# Fitting a minibinder to a PadR-family helical surface

A binder for this site faces a mixed chemical problem. Leucine, valine and aromatic side chains lie among glutamates, lysines and arginines, so covering the oily parts means accommodating charges close by. The target is a PadR N-terminal domain-containing transcription regulator from the TACK group, and the binder is a helical miniprotein of 82 residues.

Target sequence: MTRPKRETEKVEDLVWKDLAPYIILALLEKEPLHGYGVKKKILELSHAKMGSTTIYAIIYSLMKLGLVEGVWQDRRKVYKLTDKGKYVLDISRKAISQTITA

Starting binder: ESVEERLRRSSSPFGRAAAEAFEAYRRYRREHPGEPFPHFVKRTFPADSEAAKLARFFHVALETGILDEDTLKRLAELLLAQ

Here is the predicted structure of the unmutated complex.
Amino acid sequence: MTRPKRETEKVEDLVWKDLAPYIILALLEKEPLHGYGVKKKILELSHAKMGSTTIYAIIYSLMKLGLVEGVWQDRRKVYKLTDKGKYVLDISRKAISQTITA
Amino acid sequence: ESVEERLRRSSSPFGRAAAEAFEAYRRYRREHPGEPFPHFVKRTFPADSEAAKLARFFHVALETGILDEDTLKRLAELLLAQ
């Protein structure tokens, strides 16, 4: 038997479990980043620690969907938003807000 | 009466923490002289407090634009009503 989640835990899950792919898209919208750069930005914004395995799994899923692409730059793989990724992000911001406020 | 006032008057620890987090975000935005947000949170709240946690989560959502402030306030209110 599990206890009910606290409200703060529900907010934490929303932000880091449900919205994490969209947060990563939004970070890449601002500038292309390598994987360590994504992790560093998440830490700087929220002091939240997200494991490298989780970040790369999300990035690879976004690449498979055509929303993110990897480009070799200075012997590192740099991730950037595709045109499709920008479009999906813009629609998603509106849809997420509408779902919460409905 | 504003959403923040309803949250603040709640008997729920979550409601009071959320109200404090929203107030802190507004102060940060108003008084932002180039101070990093994590430093502002550290000097404003006890390290392990619920308000500090909520302030950090709200900050990432608002700064990335995934949610706006009105949507976050609505979410907090809905969670309080649970």
């Amino acid at each position: 038997m599990t206890r009910p989640k606290r409200e703060t835990e529900k907010v934490e899950d929303l932000v880091w479990k449900d919205l994490a792919p969209y947060i990563i898209l939004a970070l890449l919208e601002k500038e292309p980043l390598h994987g360590y750069g994504v992790k560093k930005k998440i830490l700087e914004l929220s002091h939240a620690k997200m494991g490298s395995t989780t970040i790369y799994a999300i990035i690879y899923s976004l690449m498979k969907l055509g929303l993110v692409e990897g480009v070799w730059q200075d012997r590192r793989k740099v991730y950037k938003l595709t045109d499709k990724g920008k479009y999906v992000l813009d629609i998603s911001r509106k849809a997420i807000s509408q779902t919460i406020t409905a | 009466e504003s959403v923040e006032e309803r949250l603040r008057r709640s008997s729920s620890p979550f409601g009071r923490a959320a109200a404090e987090a929203f107030e802190a975000y507004r102060r940060y935005r108003r008084e932002h002289p180039g101070e990093p947000f994590p430093h502002f949170v550290k000097r404003t709240f006890p390290a392990d407090s619920e308000a500090a946690k909520l302030a950090r989560f709200f900050h990432v959502a608002l700064e990335t634009g995934i949610l706006d402030e009105d949507t976050l306030k609505r979410l907090a209110e809905l969670l309080l009503a649970q």

All structures and outcomes here were computed from modelled interfaces, and none was measured. Each round tested a mutation against the current lead, initially the starting design.

## The helical face and its rim

Round 1 made Gln82→Met at the binder's C terminus, where the glutamine only grazed target Lys10. Relative to the current lead, the mutation seemed to disfavor complex formation in the prediction. The variant could not be placed reliably on the target, and so faint an original contact does little to explain why.

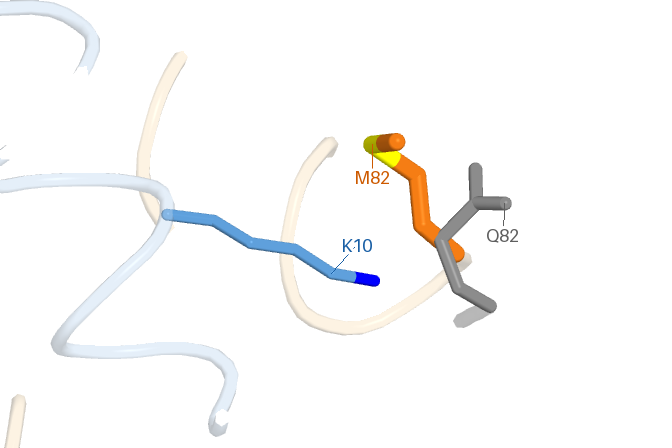
Gln82→Met near target Lys10, with the old side chain in gray, the new one in orange and target residues in blue. Throughout, dashed lines are the polar contacts of just the one model drawn; the text counts only contacts that most of the models share.

Round 2 tried Phe14→Met in binder helix 2, whose ring rested on target Glu7, Thr8 and Val11. The variant was predicted to come out behind the current lead. Its position on the target was uncertain. Methionine is hydrophobic too, but its flexible chain may be a poor substitute for a broad, flat ring.

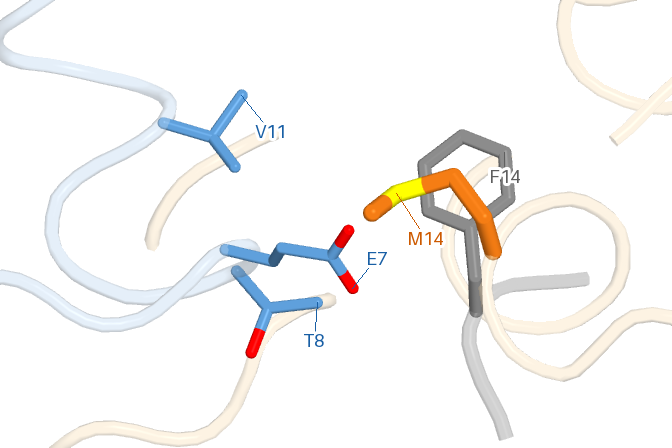
Phe14→Met beside target Glu7, Thr8 and Val11.

In round 3, Leu67→Arg changed a binder loop residue that lay against target Leu19. The change decreased predicted affinity. No dependable bound arrangement emerged, plausibly because a charged group had replaced a hydrocarbon partner for the target's leucine.

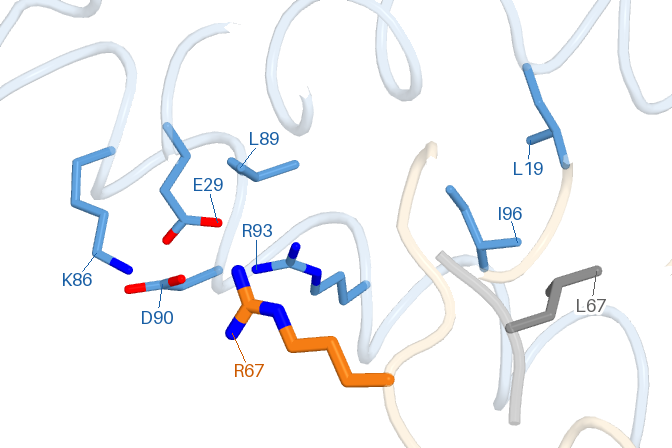
Leu67→Arg laid onto the earlier design's pose, with target residues including Leu19, Leu89, Arg93 and Ile96.

Round 4 brought Leu54→Phe to binder helix 4, where the leucine touched target Thr8 and Val11. The mutation appeared to leave computed affinity lower. The modelled complex was unreliable. Binder Phe14 already leaned on those same residues, so a second ring may have crowded the patch.

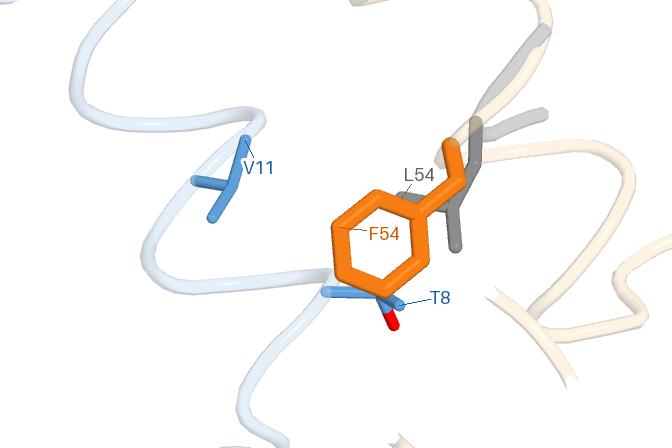
Leu54→Phe beside target Thr8 and Val11.

Round 5 tested Ile66→Ser in the binder loop, where isoleucine nestled against target Leu19, Tyr22 and Ile23. This made predicted binding weaker. The variant had no well-defined placement, and a small, polar serine would probably leave much of that hydrophobic cluster uncovered.

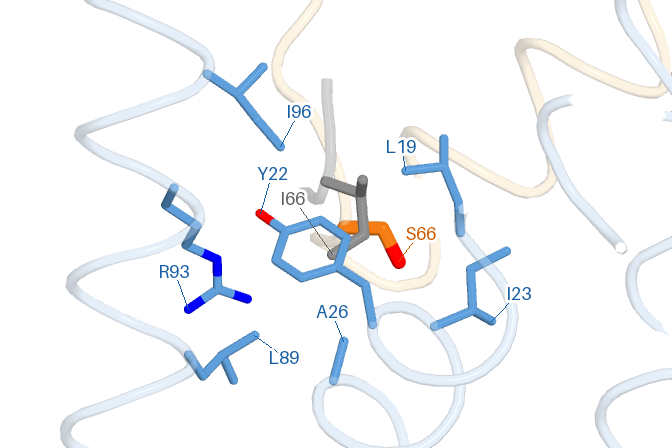
Ile66→Ser among target residues including Leu19, Tyr22 and Ile23.

Round 6 returned to the binder ring over target Glu7, Thr8 and Val11 with Phe14→Val. Afterwards, the binder was expected to bind more loosely. Again the docking was uncertain. With valine and methionine both falling short, hydrophobicity alone seemed insufficient here, and the ring's size or shape probably mattered.

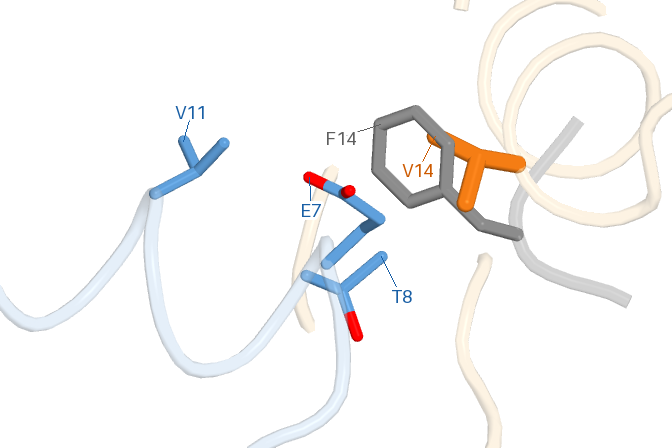
Phe14→Val beside target Glu7, Thr8 and Val11.

Round 7 made Leu75→Gln in binder helix 5, at a residue that just brushed target Leu14 and Ile100. Against the current lead, it was predicted to disfavor complex formation. No trustworthy complex was obtained. An amide may suit these oily surroundings poorly, or the leucine may have supported the binder's own fold.

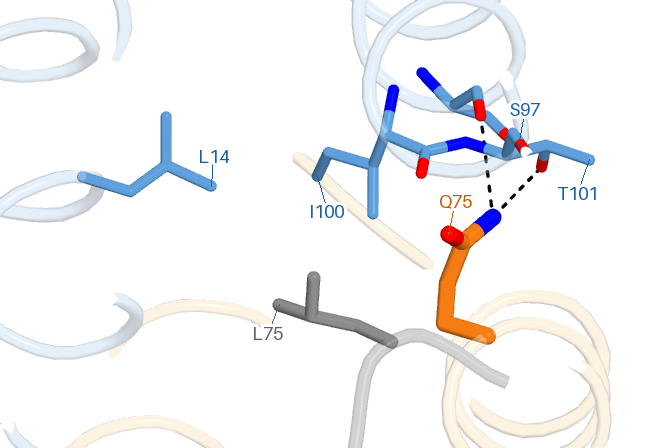
Leu75→Gln near target Leu14, Ser97, Ile100 and Thr101.

## Helix 4 and the flanking patches

Round 8 introduced Arg56→Tyr in binder helix 4, where arginine lay against Ser46 and His47 in a target loop. The variant was predicted to come out ahead, and it became the current lead. Tyrosine kept both contacts. Elsewhere, binder Lys42 gained contact with target His47, binder Glu63 with target Leu45, and binder Thr64 with target Ala26. A neutral, rigid ring may sit better against the histidine, letting neighboring residues settle closer.

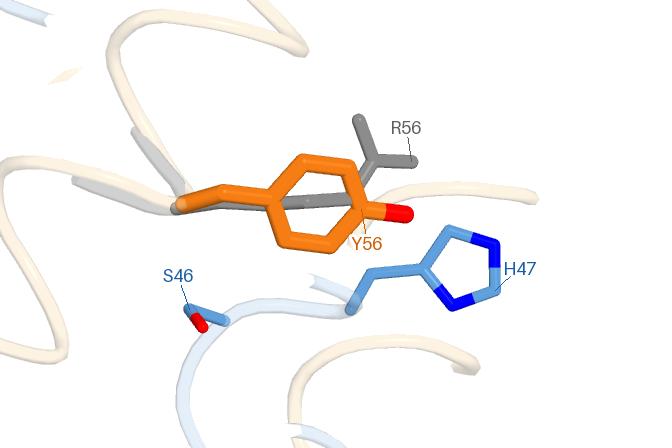
Arg56→Tyr beside target Ser46 and His47.

Round 9 shortened an acid in the same binder helix with Glu50→Asp. In the current lead, the glutamate touched and hydrogen-bonded to target Thr8. The change did not appreciably alter predicted affinity and was not kept. Aspartate preserved both interactions and formed a salt bridge with target Arg6, as glutamate had in the starting design. Binder Phe57 also reached target Val15, and binder Leu75 settled on target Ile100. Either acid seemed able to serve this polar edge.

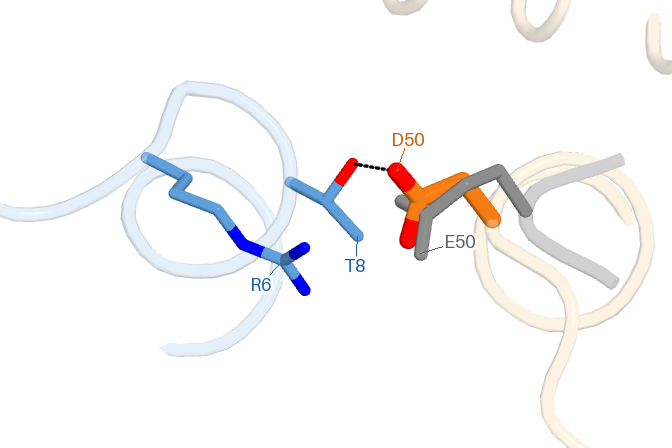
Glu50→Asp beside target Arg6 and Thr8.

Round 10 tried Phe14→Glu, replacing a binder ring that now rested on target Glu7 alone. This appeared to leave computed affinity far lower. The variant found no reliable seat. Besides losing the ring, as methionine and valine had, it presumably put one negative charge next to another.

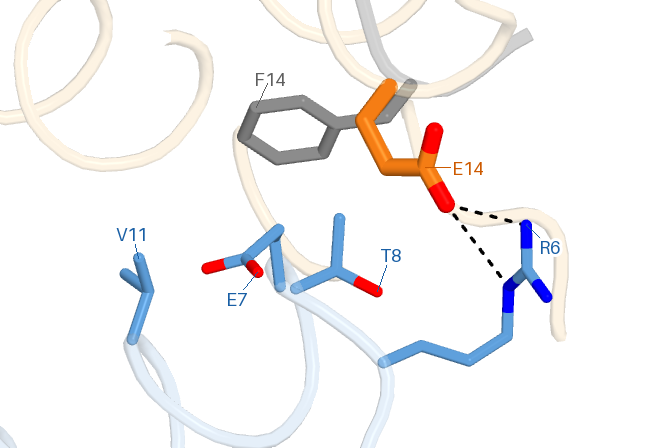
Phe14→Glu near target Arg6, Glu7, Thr8 and Val11.

Round 11 made Ile66→Leu at the binder's contact with target Leu19, Tyr22 and Ile23. Predicted binding became far weaker. The bound geometry was too uncertain to yield contacts that could explain it. Leucine differs from isoleucine only in its branching, so any sensitivity to shape in this design remains a guess.

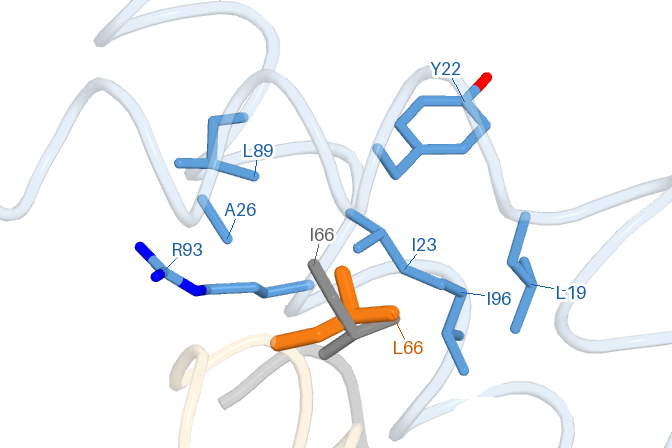
Ile66→Leu among target residues including Leu19, Tyr22 and Ile23.

## The connecting loop and the helices around it

In round 12, Gly65→Arg added a side chain to the binder loop, where glycine's backbone hydrogen-bonded to target Arg93. The binder was then expected to bind tighter, and this variant became the current lead, carrying Tyr56 with it. The backbone bond survived, and the new arginine lay against Arg93 despite their like charges. Arginines can stack, and replacing glycine can stiffen a loop, but the contacts do not establish why this helped.

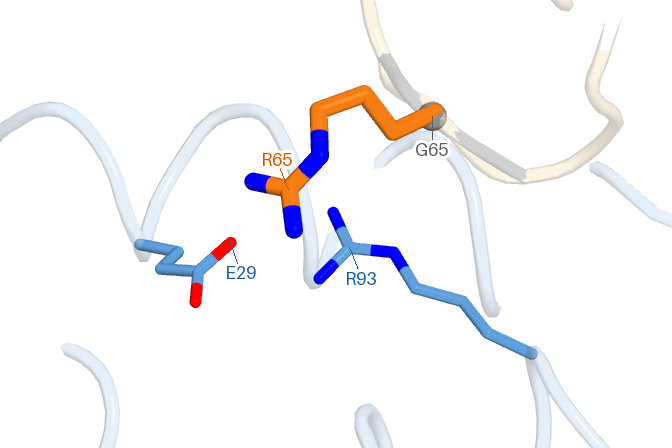
Gly65→Arg near target Glu29 and Arg93.

Round 13 tested Phe57→Ala in binder helix 4, removing a ring that touched target Val11, Glu12 and Trp16. Relative to the current lead, it was predicted to favor complex formation by a large margin, and it was carried forward. Alanine touched only target Val15. Binder Phe14 regained target Thr8 and Val11, and binder Pro38 picked up target Ser46 as binder Val60 lost it. The bulky ring may have been propping the surfaces apart, whereas a helix-friendly methyl group could let its neighbors seat properly.

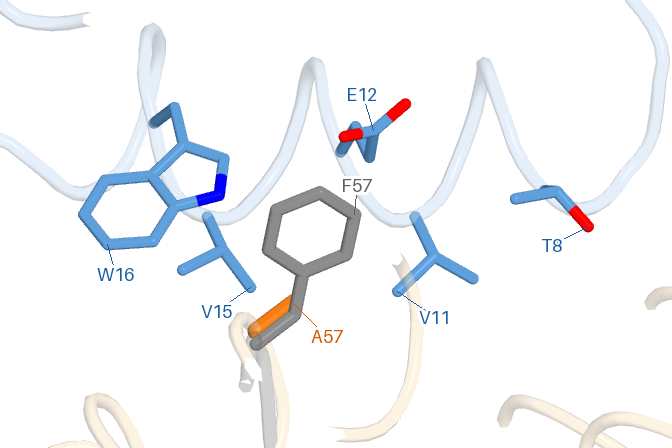
Phe57→Ala beside target Thr8, Val11, Glu12, Val15 and Trp16.

Round 14 made Arg74→Met in binder helix 5, where arginine leaned on target Thr101. The variant came out about level with the current lead in the prediction and was set aside. Methionine made the same contact, suggesting that a long side chain sufficed with or without the charge.

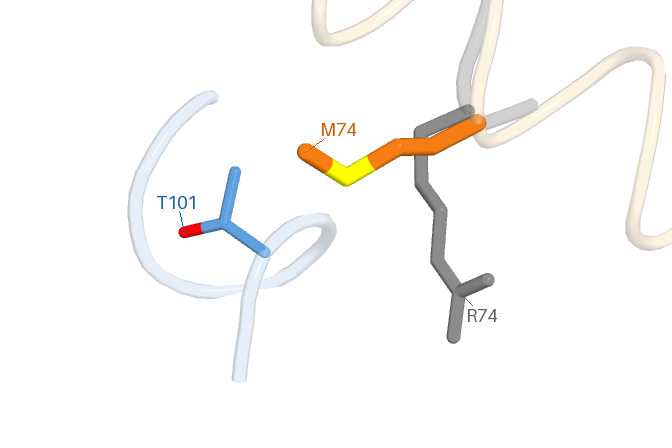
Arg74→Met beside target Thr101.

Round 15 tried Ile66→Phe at the binder's contact with target Leu19, Tyr22 and Ile23. The change decreased predicted affinity and was not adopted. The ring kept Leu19 and Tyr22, left Ile23, and spread to target Ala26, Leu89, Ser92, Arg93 and Ile96. Other gains included a backbone hydrogen bond from binder Glu63 to target Lys30. However, binder Thr64 lost its backbone bond to target Arg93, binder Leu67 came off target Leu19, and binder Pro38 left target Ser46. The larger side chain probably won its extra reach by displacing the loop.

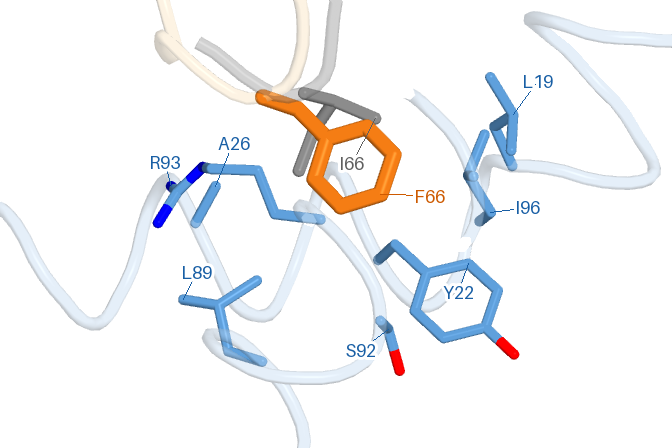
Ile66→Phe among target Leu19, Tyr22, Ala26, Leu89, Ser92, Arg93 and Ile96.

Round 16 placed Pro36→His in another binder loop, at a position with no lasting hold on the target. It appeared to leave computed affinity about where it was, so proline stayed. Histidine reached target Glu44, and binder Ile66 added target Ala26. A contact at the rim may offer little over contact with water.

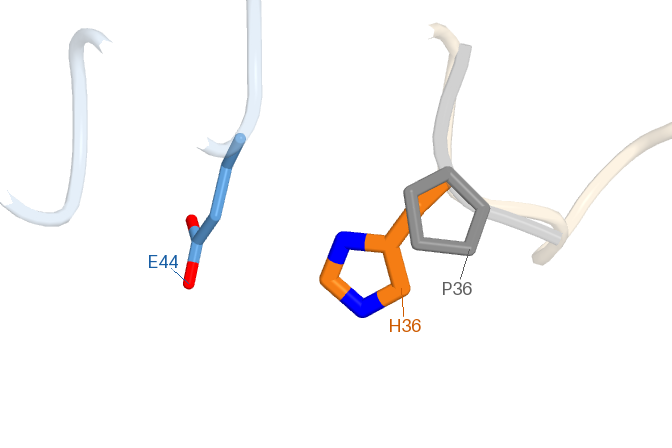
Pro36→His beside target Glu44.

Round 17 repeated Ile66→Leu, now with Arg65 and Ala57 in the binder and isoleucine still against target Leu19, Tyr22 and Ile23. This time predicted binding was essentially no different, and the current lead stood. Leucine held the same partners. Binder Phe58 gained target Val11, while binder Thr71 lost its hydrogen bond to target Ser97. The contrast with round 11 suggests that the intervening mutations made the interface more forgiving, though neither was isolated as the cause.

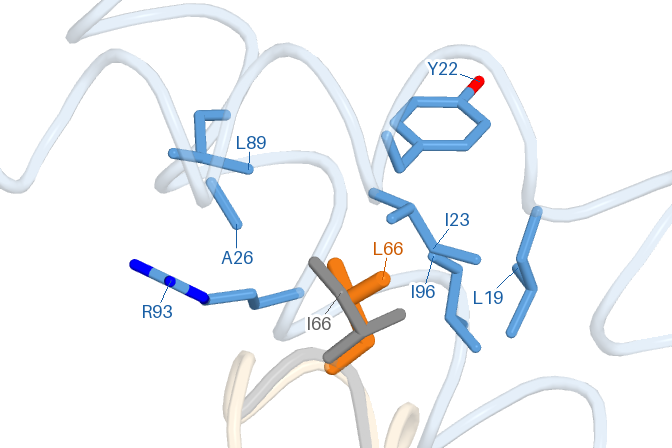
Ile66→Leu among target residues including Leu19, Tyr22, Ile23 and Arg93.

## The whole interface

The best design came from round 13 and combined Arg56→Tyr, Gly65→Arg and Phe57→Ala. It was predicted to bind far better than the start, with a confidently modelled interface.

Final binder: ESVEERLRRSSSPFGRAAAEAFEAYRRYRREHPGEPFPHFVKRTFPADSEAAKLAYAFHVALETRILDEDTLKRLAELLLAQ

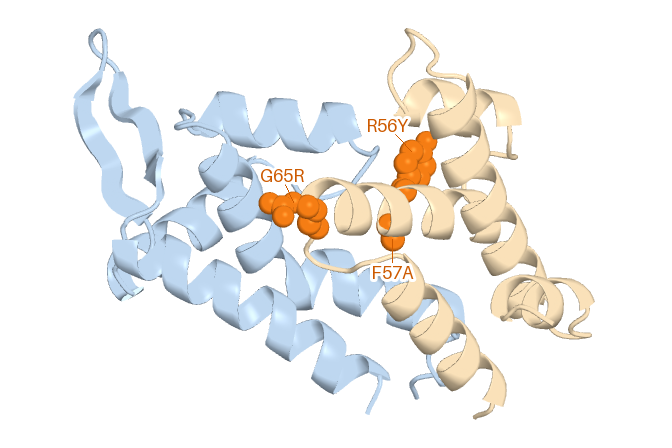
The final complex, with the target in pale blue, the binder in pale orange and side chains that differ from the start as orange spheres.

The predictions favor hydrophobic side chains sized to each patch. Against target Glu7, Thr8 and Val11, they favor an aromatic ring at binder position 14, with leucine at 54 beside it. Position 57 did much better with a small alanine facing target Val15. The target's Leu19, Tyr22 and Ile23 cluster suited a medium aliphatic residue at binder position 66, most dependably isoleucine, supported by binder Leu67. Binder Leu75 is also worth keeping near target Ile100.

Around those patches, the predictions favor binder Tyr56 against target Ser46 and His47, and binder Arg65 in a loop whose backbone bonds to target Arg93. Either acid served at binder position 50, arginine or methionine at 74, and proline or histidine at 36, while glutamine was preferred to methionine at 82.

They argue against an acid at binder position 14, polar or charged replacements at 66, 67 and 75, and phenylalanine at 54, 57 or 66. On this target, a side chain that touched more residues was not reliably predicted to bind better.